# Side-chain changes in a minibinder against a Bacteroidales DJ-1 family protein

The starting design was a helical minibinder of 73 residues that laid its first helix across a DJ-1 family protein from Bacteroidales. All structures and binding effects described here were computed, and none were measured.

Target sequence: MNVSYLFLAPGFEEMEAIAVVDILRRGGLDVRTVSVGGGNEVTGAHQITIRADLSLEQIRPEEAECLIFPGGMPGAQHLSECEKLMTILQHHYDQERTVAAICAAPALVLSHLKTNRKLRVTCYPGFEKYLPDFEVVTDGVVVDGKMITGKGPGFAIPFGLAVLEQLRSAQVAGDVADGMLLL

Starting binder sequence: GKKKKKKKKKKIIFKRFMRIFRYRLNLFLFNVRAIAAAGGDDADERIQERLQKFMKDFQDDFQEFQKEMEKVQ

Modelled complex:
């Protein structure tokens, strides 16, 4: 049984976090929200408070199939400042397992990665300066091997579906998109 | 009987293929809109890369669809 973790820090982007969790769970995945930097209740950038499923101490990173980093300010910054999480991320990437980040998170979080090649990514406009070692593009959603990035909250749904396609199949992603009345 | 069951199975296979096609078309359009809105000297090249990817995925999906239809006979 493979688990995926979506990380929540104070100031996270609520649309991005919830859309991805919703979509992946519709696709049958075991997705757990993980509080970073405090208690189990995390307040987003737009003042929506949710109770995370787990704290960071409770995850089993060696069992994760996907690590998911929503944006939001200062949410993404708080994620990038968590040394334990950045170490977990690096090991996960080194194991060639899926990493997904959206909005400010590609810039602030993925810039910590030591990579074996210049990955193609997207990010929220204005954050490109944090990514000198990446090929930054203007696409809404980019899949480059096991790295999946999204531009911002307006792309949260296609970003979540791209993650679902990577972890399962185009058929599963298509079924979920159809059920969401997206198509 | 058997002919009615074959028609139902073919319809399921076709609907599945069309659902995947529509999903991929939707993603392609999301990305084209993002690239076009950003502009820049490389916008046309990026859109062409996205079109090439979309066309390749379509070809692969269509071949899988054909294989599944042939199995139903």
């Amino acid at each position: 049984m493979n688990v995926s973790y979506l990380f929540l820090a104070p100031g996270f982007e609520e649309m991005e976090a919830i859309a991805v969790v919703d979509i992946l769970r519709r696709g049958g995945l075991d997705v757990r929200t993980v509080s970073v930097g405090g208690g189990n209740e995390v307040t987003g950038a737009h003042q929506i408070t949710i109770r995370a499923d787990l704290s960071l101490e409770q995850i089993r990173p060696e069992e994760a199939e996907c690590l998911i980093f929503p944006g939001g300010m200062p949410g993404a910054q708080h994620l990038s400042e968590c040394e334990k999480l950045m170490t977990i991320l690096q090991h996960h990437y080194d194991q060639e397992r899926t990493v997904a980040a959206i909005c400010a998170a590609p810039a602030l979080v993925l810039s910590h990665l030591k990579t074996n090649r210049k990955l193609r990514v997207t990010c929220y406009p204005g954050f490109e300066k944090y990514l000198p070692d990446f090929e930054v593009v203007t696409d809404g959603v980019v899949v480059d091997g096991k790295m999946i990035t999204g531009k911002g909250p307006g792309f949260a749904i296609p970003f979540g579906l791209a993650v679902l396609e990577q972890l399962r199949s185009a058929q599963v992603a298509g079924d979920v998109a159809d059920g969401m009345l997206l198509l | 009987g058997k002919k009615k069951k074959k028609k139902k199975k073919k319809k399921i296979i076709f609907k599945r293929f069309m659902r995947i096609f529509r999903y991929r078309l939707n993603l392609f359009l999301f990305n084209v809109r993002a690239i076009a809105a950003a502009g820049g000297d490389d916008a046309d090249e990026r859109i062409q890369e996205r079109l090439q990817k979309f066309m390749k995925d379509f070809q692969d999906d269509f071949q899988e669809f054909q294989k599944e239809m042939e199995k139903v006979q």

At one end of the interface, binder Arg16, Arg19 and Ile20 rested on the target helix that includes Ala170 and Asp178. In the middle, binder Tyr23 and Arg24 met target Glu165, while binder Asn26, Leu27 and Phe30 faced a nonpolar surface that included target Val141, Phe155, Pro158, Leu182 and Leu183. Further along, binder Asn31, Ala34, Ile35 and Ala38 followed the target segment from Thr138 to Val141. The binder's second helix added salt bridges, from Arg46 and Arg50 to target Asp139 and from Glu49 to target Arg120.

Each design below made a single change to the parent, meaning the best design up to that point.

## Design 1: Asn31Tyr

Asn31Tyr was predicted to weaken binding greatly. In the parent, binder Asn31 hydrogen-bonded to the backbone of target Gly140 and Val141, where a loop runs into a strand. With tyrosine there, the binder could not be placed reliably. A short amide suits exposed backbone because it can donate and accept hydrogen bonds at close range, and the much longer tyrosine probably could not reproduce that geometry. Asn31 stayed.

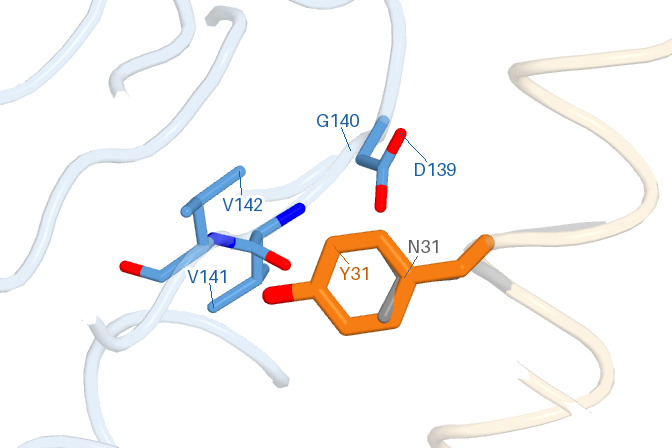
Asn31Tyr laid onto the parent's pose near target Asp139, Gly140, Val141 and Val142, with the old side chain in gray, the new one in orange and target residues in blue. Each close-up shows one of several predicted models, with close polar atoms joined by dashes; the discussion ignores those that don't recur across predictions.

## Design 2: Arg16Trp

The Arg16Trp design underperformed badly in silico and was dropped. Binder Arg16 had leaned on target Gln171 at the edge of the interface, and the variant gave no dependable binding geometry to compare with it. A flexible, charged side chain may suit this polar rim better than a rigid indole, although the modest original contact does not explain so large a loss.

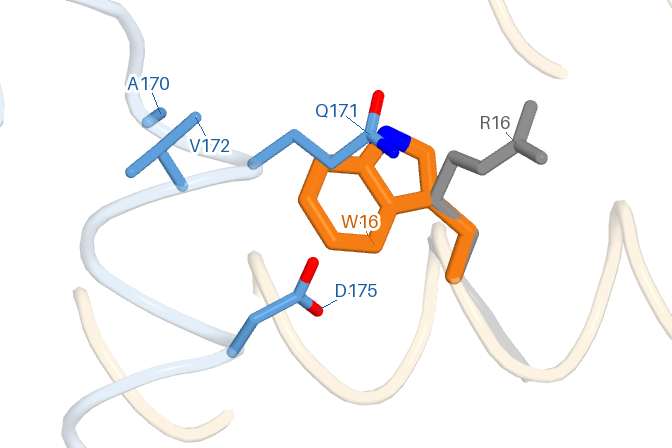
Arg16Trp superimposed on the parent's pose, beside target Ala170, Gln171, Val172 and Asp175.

## Design 3: Tyr23Val

Tyr23Val was predicted to destabilize the complex severely. Binder Tyr23 had lain against target Leu161, Glu165, Ala173 and Gly174, hydrogen-bonding to Glu165 and to the backbone of Leu161. How the valine variant would sit remained uncertain. Valine has neither the reach of the ring nor its hydroxyl, so it probably left this space between target helices unfilled. The parent kept its tyrosine.

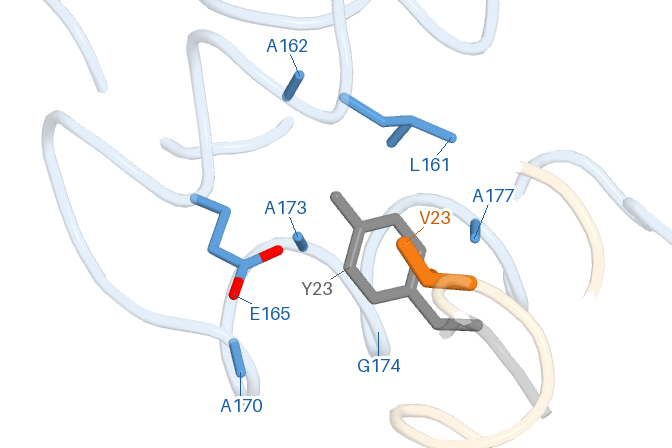
Tyr23Val among target residues including Leu161, Glu165, Ala173 and Gly174.

## Design 4: Arg19Met

With Arg19Met, the design was predicted to bind far worse. Binder Arg19 had stretched over target Gly174 and formed salt bridges with Asp175 and Asp178, which lie about a helical turn apart. No trustworthy pose emerged for the variant. Methionine retains much of arginine's length but none of its charge, which suggests that this acidic patch needed a positive partner. The change was discarded.

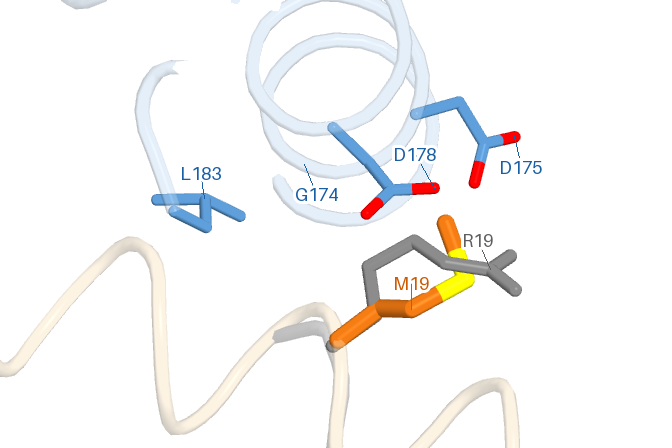
Arg19Met placed on the parent's pose, with target Gly174, Asp175, Asp178 and Leu183.

## Design 5: Arg16Tyr

Arg16Tyr was predicted to be very harmful. Where binder Arg16 had contacted target Gln171, the tyrosine variant had no well-defined position on the target. Both aromatic replacements had now fared poorly, so the trouble was probably not peculiar to tryptophan. Losing a positive charge near an acidic target helix could account for both, as could a poor fit for rings. Arg16 was retained.

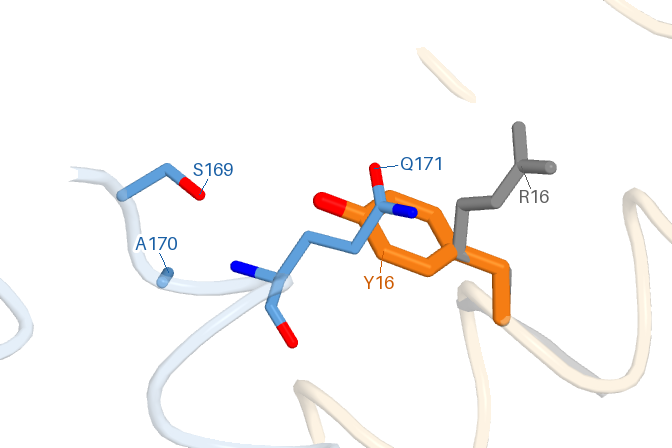
Arg16Tyr overlaid on the parent's pose, next to target Ser169, Ala170 and Gln171.

## Design 6: Ile20Val

Ile20Val was predicted to strengthen binding, and this design became the parent. Binder Val20 touched target Ala170 and Gln171 just as isoleucine had, so the contacts alone do not explain the gain. Valine is also nonpolar and beta-branched but has one carbon fewer, and it may have fitted more comfortably where the binder and target helices approach each other.

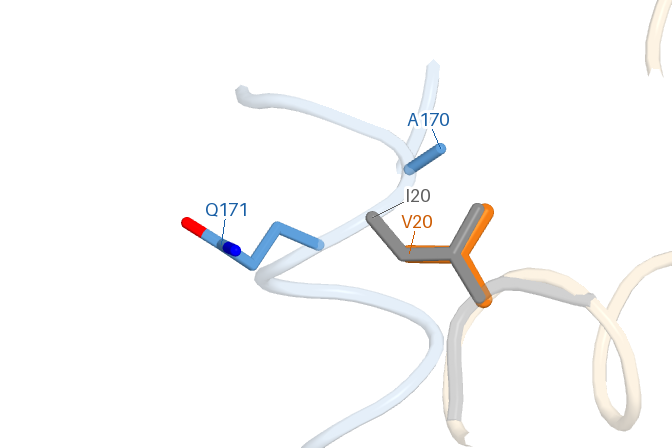
Ile20Val opposite target Ala170 and Gln171.

## Design 7: Arg24Lys

Made on the Val20 parent, Arg24Lys was predicted to weaken binding sharply. Binder Arg24 had formed a salt bridge with target Glu165, and the lysine version could not be positioned with confidence. Since the charge was preserved, the likely difference was geometry: arginine reaches further, and its flat guanidinium group can engage both oxygens of a carboxylate. Arg24 remained.

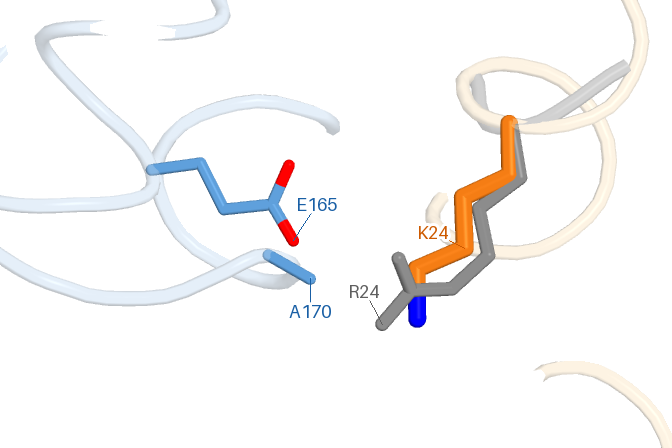
Arg24Lys laid onto the parent's pose, with target Glu165 and Ala170.

## Design 8: Phe30Gln

The Phe30Gln design outperformed its parent in silico. Binder Phe30 had rested against target Phe155 and Pro158, whereas Gln30 kept only the contact with Phe155. Elsewhere, binder Asn31 gained a contact with target Asp139 and binder Arg50 lost its packing against that residue. Binder Asn26 also eased away from target Leu182, and the salt bridge from binder Glu49 to target Arg120 disappeared.

These shifts offer no obvious reason for an improvement. Perhaps the site was partly exposed to solvent and suited a flexible, polar residue that favors helices. Gln30 was carried forward with Val20.

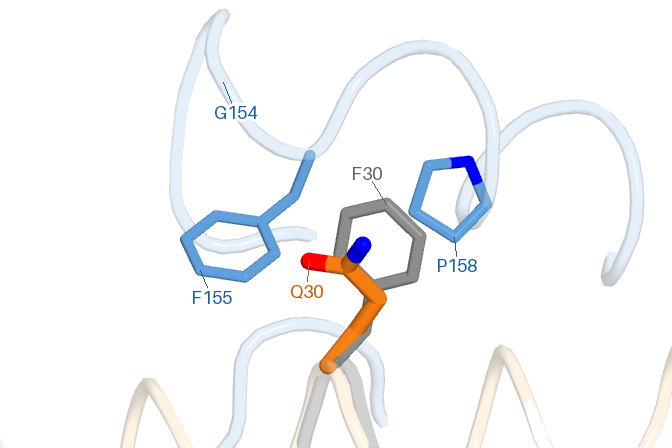
Phe30Gln beside target Gly154, Phe155 and Pro158.

## Design 9: Asn26Asp

Asn26Asp was predicted to be strongly destabilizing to the complex and was not kept. In the parent, binder Asn26 only grazed target Leu182 and Leu183, and with aspartate no convincing bound arrangement appeared. The two side chains are nearly the same size, which points to charge. A carboxylate would be costly to desolvate beside leucines, and the acidic target surface nearby may have repelled it.

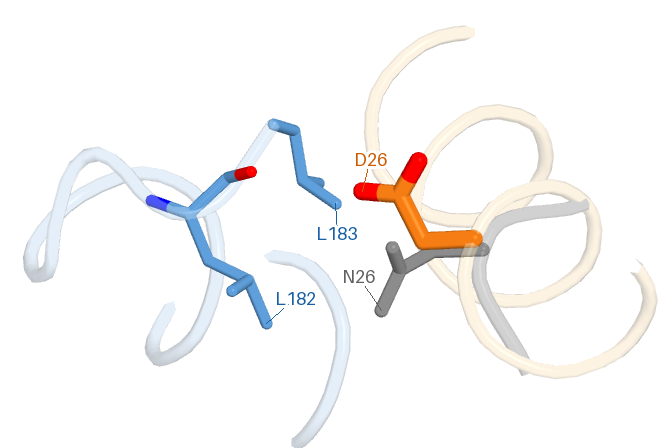
Asn26Asp superimposed on the parent's pose, near target Leu182 and Leu183.

## Design 10: Ala38Leu

The design carrying Ala38Leu was predicted to bind much worse. Binder Ala38, near the end of the first helix, had sat against Thr138 in a target loop. The leucine variant's placement was unreliable, so its contacts could not be read. Most plausibly there was room for a methyl group and little more. The parent kept alanine.

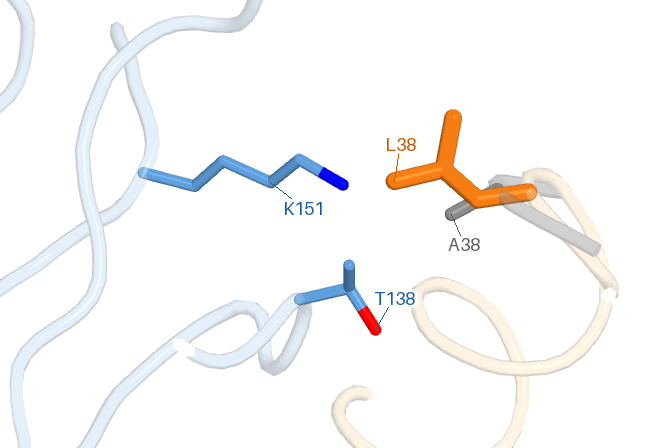
Ala38Leu with target Thr138 and Lys151.

## Design 11: Arg33Trp

Arg33Trp was predicted to be harmless, with no clear benefit. Binder Arg33 had touched target Phe155, but the tryptophan found no lasting partner. Meanwhile, binder Arg16 gained a backbone hydrogen bond with target Gln171, and binder Asn26 gained contact with target Leu182 and a hydrogen bond to the backbone of Leu183. Binder Arg22 lost its contact with target Leu183. The gains and losses may have roughly cancelled, and Arg33 stayed.

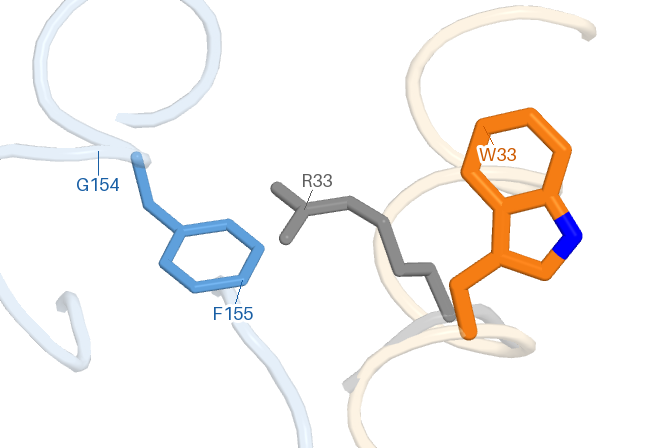
Arg33Trp near target Gly154 and Phe155.

## Design 12: Leu27Met

Leu27Met was predicted to stabilize the complex. Binder Leu27 had contacted Val141 on a target strand, while Met27 reached Pro158, Leu161 and Ala162 on a target helix. Its neighbors also gained contacts, binder Tyr23 with target Ala170 and Leu183, and binder Gln30 with target Pro158. Methionine is unbranched and flexible, which probably let it follow a nonpolar surface that leucine fitted less well. Met27 joined Val20 and Gln30 in the parent.

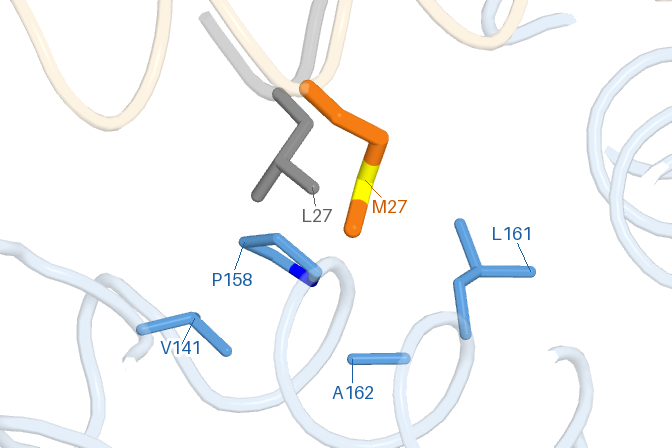
Leu27Met among target Val141, Pro158, Leu161 and Ala162.

## Design 13: Tyr23Met

In silico, Tyr23Met underperformed the parent by a wide margin. Binder Met23 touched target Ala173, Gly174 and Ala177, but gave up the tyrosine's contacts with Leu161, Glu165, Ala170 and Leu183, including its hydrogen bonds. Smaller shifts ran both ways: binder Arg16 gained a hydrogen bond to target Gln171, for example, while binder Gln30 traded target Pro158 for Phe155.

Together with Tyr23Val, this suggested that a nonpolar side chain alone was not enough here. Both changes removed ring and hydroxyl together, so their separate contributions remained unknown. Tyr23 was kept.

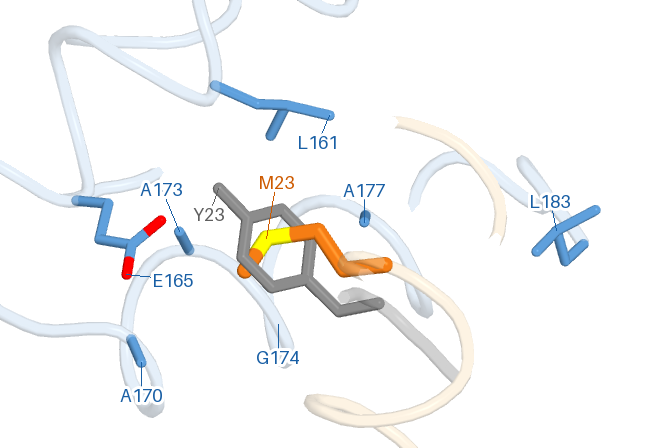
Tyr23Met surrounded by target Leu161, Glu165, Ala170, Ala173, Gly174, Ala177 and Leu183.

## Design 14: Asn26Phe

Asn26Phe was predicted to be helpful. Where binder Asn26 had only brushed target Leu182 and Leu183, Phe26 settled against both and also reached Leu161. Binder Met27 gave up its own contact with target Leu161, and binder Arg33 gained a hydrogen bond to the backbone of target Gly154. The ring probably covered a leucine cluster that asparagine had left underused, a reading that also fits the poor result with aspartate. This design became the parent.

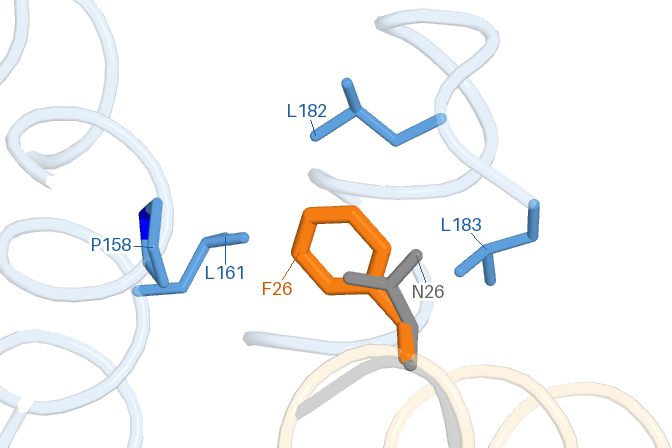
Asn26Phe with target Pro158, Leu161, Leu182 and Leu183.

## Design 15: Arg46Asn

With Arg46Asn, predicted binding was essentially unchanged. Arg46, on the binder's second helix, had formed a salt bridge with target Asp139 while lying close to the positive charge of target Arg120. Asn46 made no persistent contact with the target. Removing an attraction and a repulsion together may have left little net effect, and the parent kept Arg46.

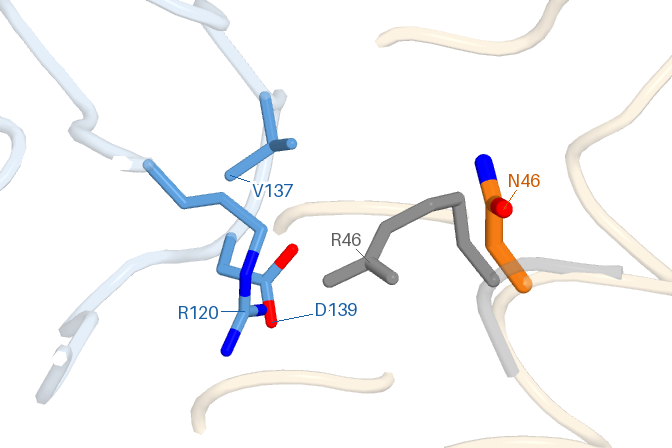
Arg46Asn near target Arg120, Val137 and Asp139.

## The best design overall

Design 14, which combined Ile20Val, Asn26Phe, Leu27Met and Phe30Gln, came out on top. It was predicted to bind far better than the starting design, and its interface was modelled with confidence.

Final binder sequence: GKKKKKKKKKKIIFKRFMRVFRYRLFMFLQNVRAIAAAGGDDADERIQERLQKFMKDFQDDFQEFQKEMEKVQ

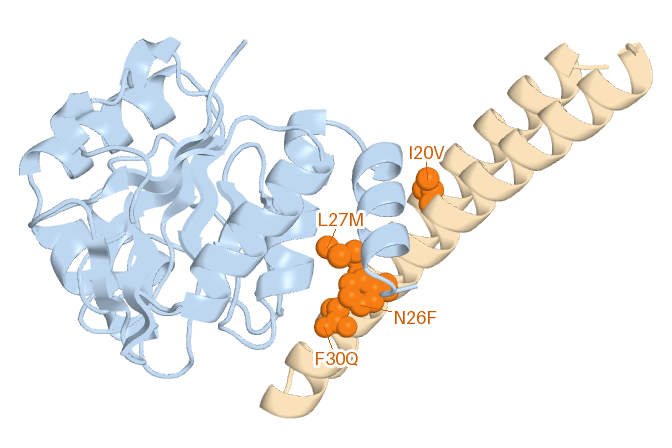
The whole final complex, with the target in pale blue, the binder in pale orange and the side chains that differ from the start as orange spheres.

## What this target wants from a binder

The predictions favored an interface carried mainly by the binder's first helix, with Tyr23 at its center, lying between target helices and hydrogen-bonding to target Glu165 and the Leu161 backbone. Beside it, they favored nonpolar side chains of the right shape: phenylalanine at binder position 26 for target Leu161, Leu182 and Leu183, and methionine at position 27 for target Pro158 and Ala162. Extra nonpolar bulk was not a general advantage, since valine was preferred to isoleucine at binder position 20, and glutamine to phenylalanine at 30.

Around that core, the predictions favored keeping binder Arg19 for target Asp175 and Asp178, binder Arg24 for target Glu165, and binder Arg16 beside target Gln171. At the other end, compact residues fared best, with binder Asn31 bonding to the backbone of target Gly140 and Val141, and binder Ala38 against target Thr138. Binder positions 33 and 46 each tolerated the one replacement tried.

The binder changes to avoid, by these predictions, were aromatic rings at 16, loss of the charge at 19, valine or methionine at 23, lysine at 24, a negative charge at 26, and bulky side chains at 31 or 38.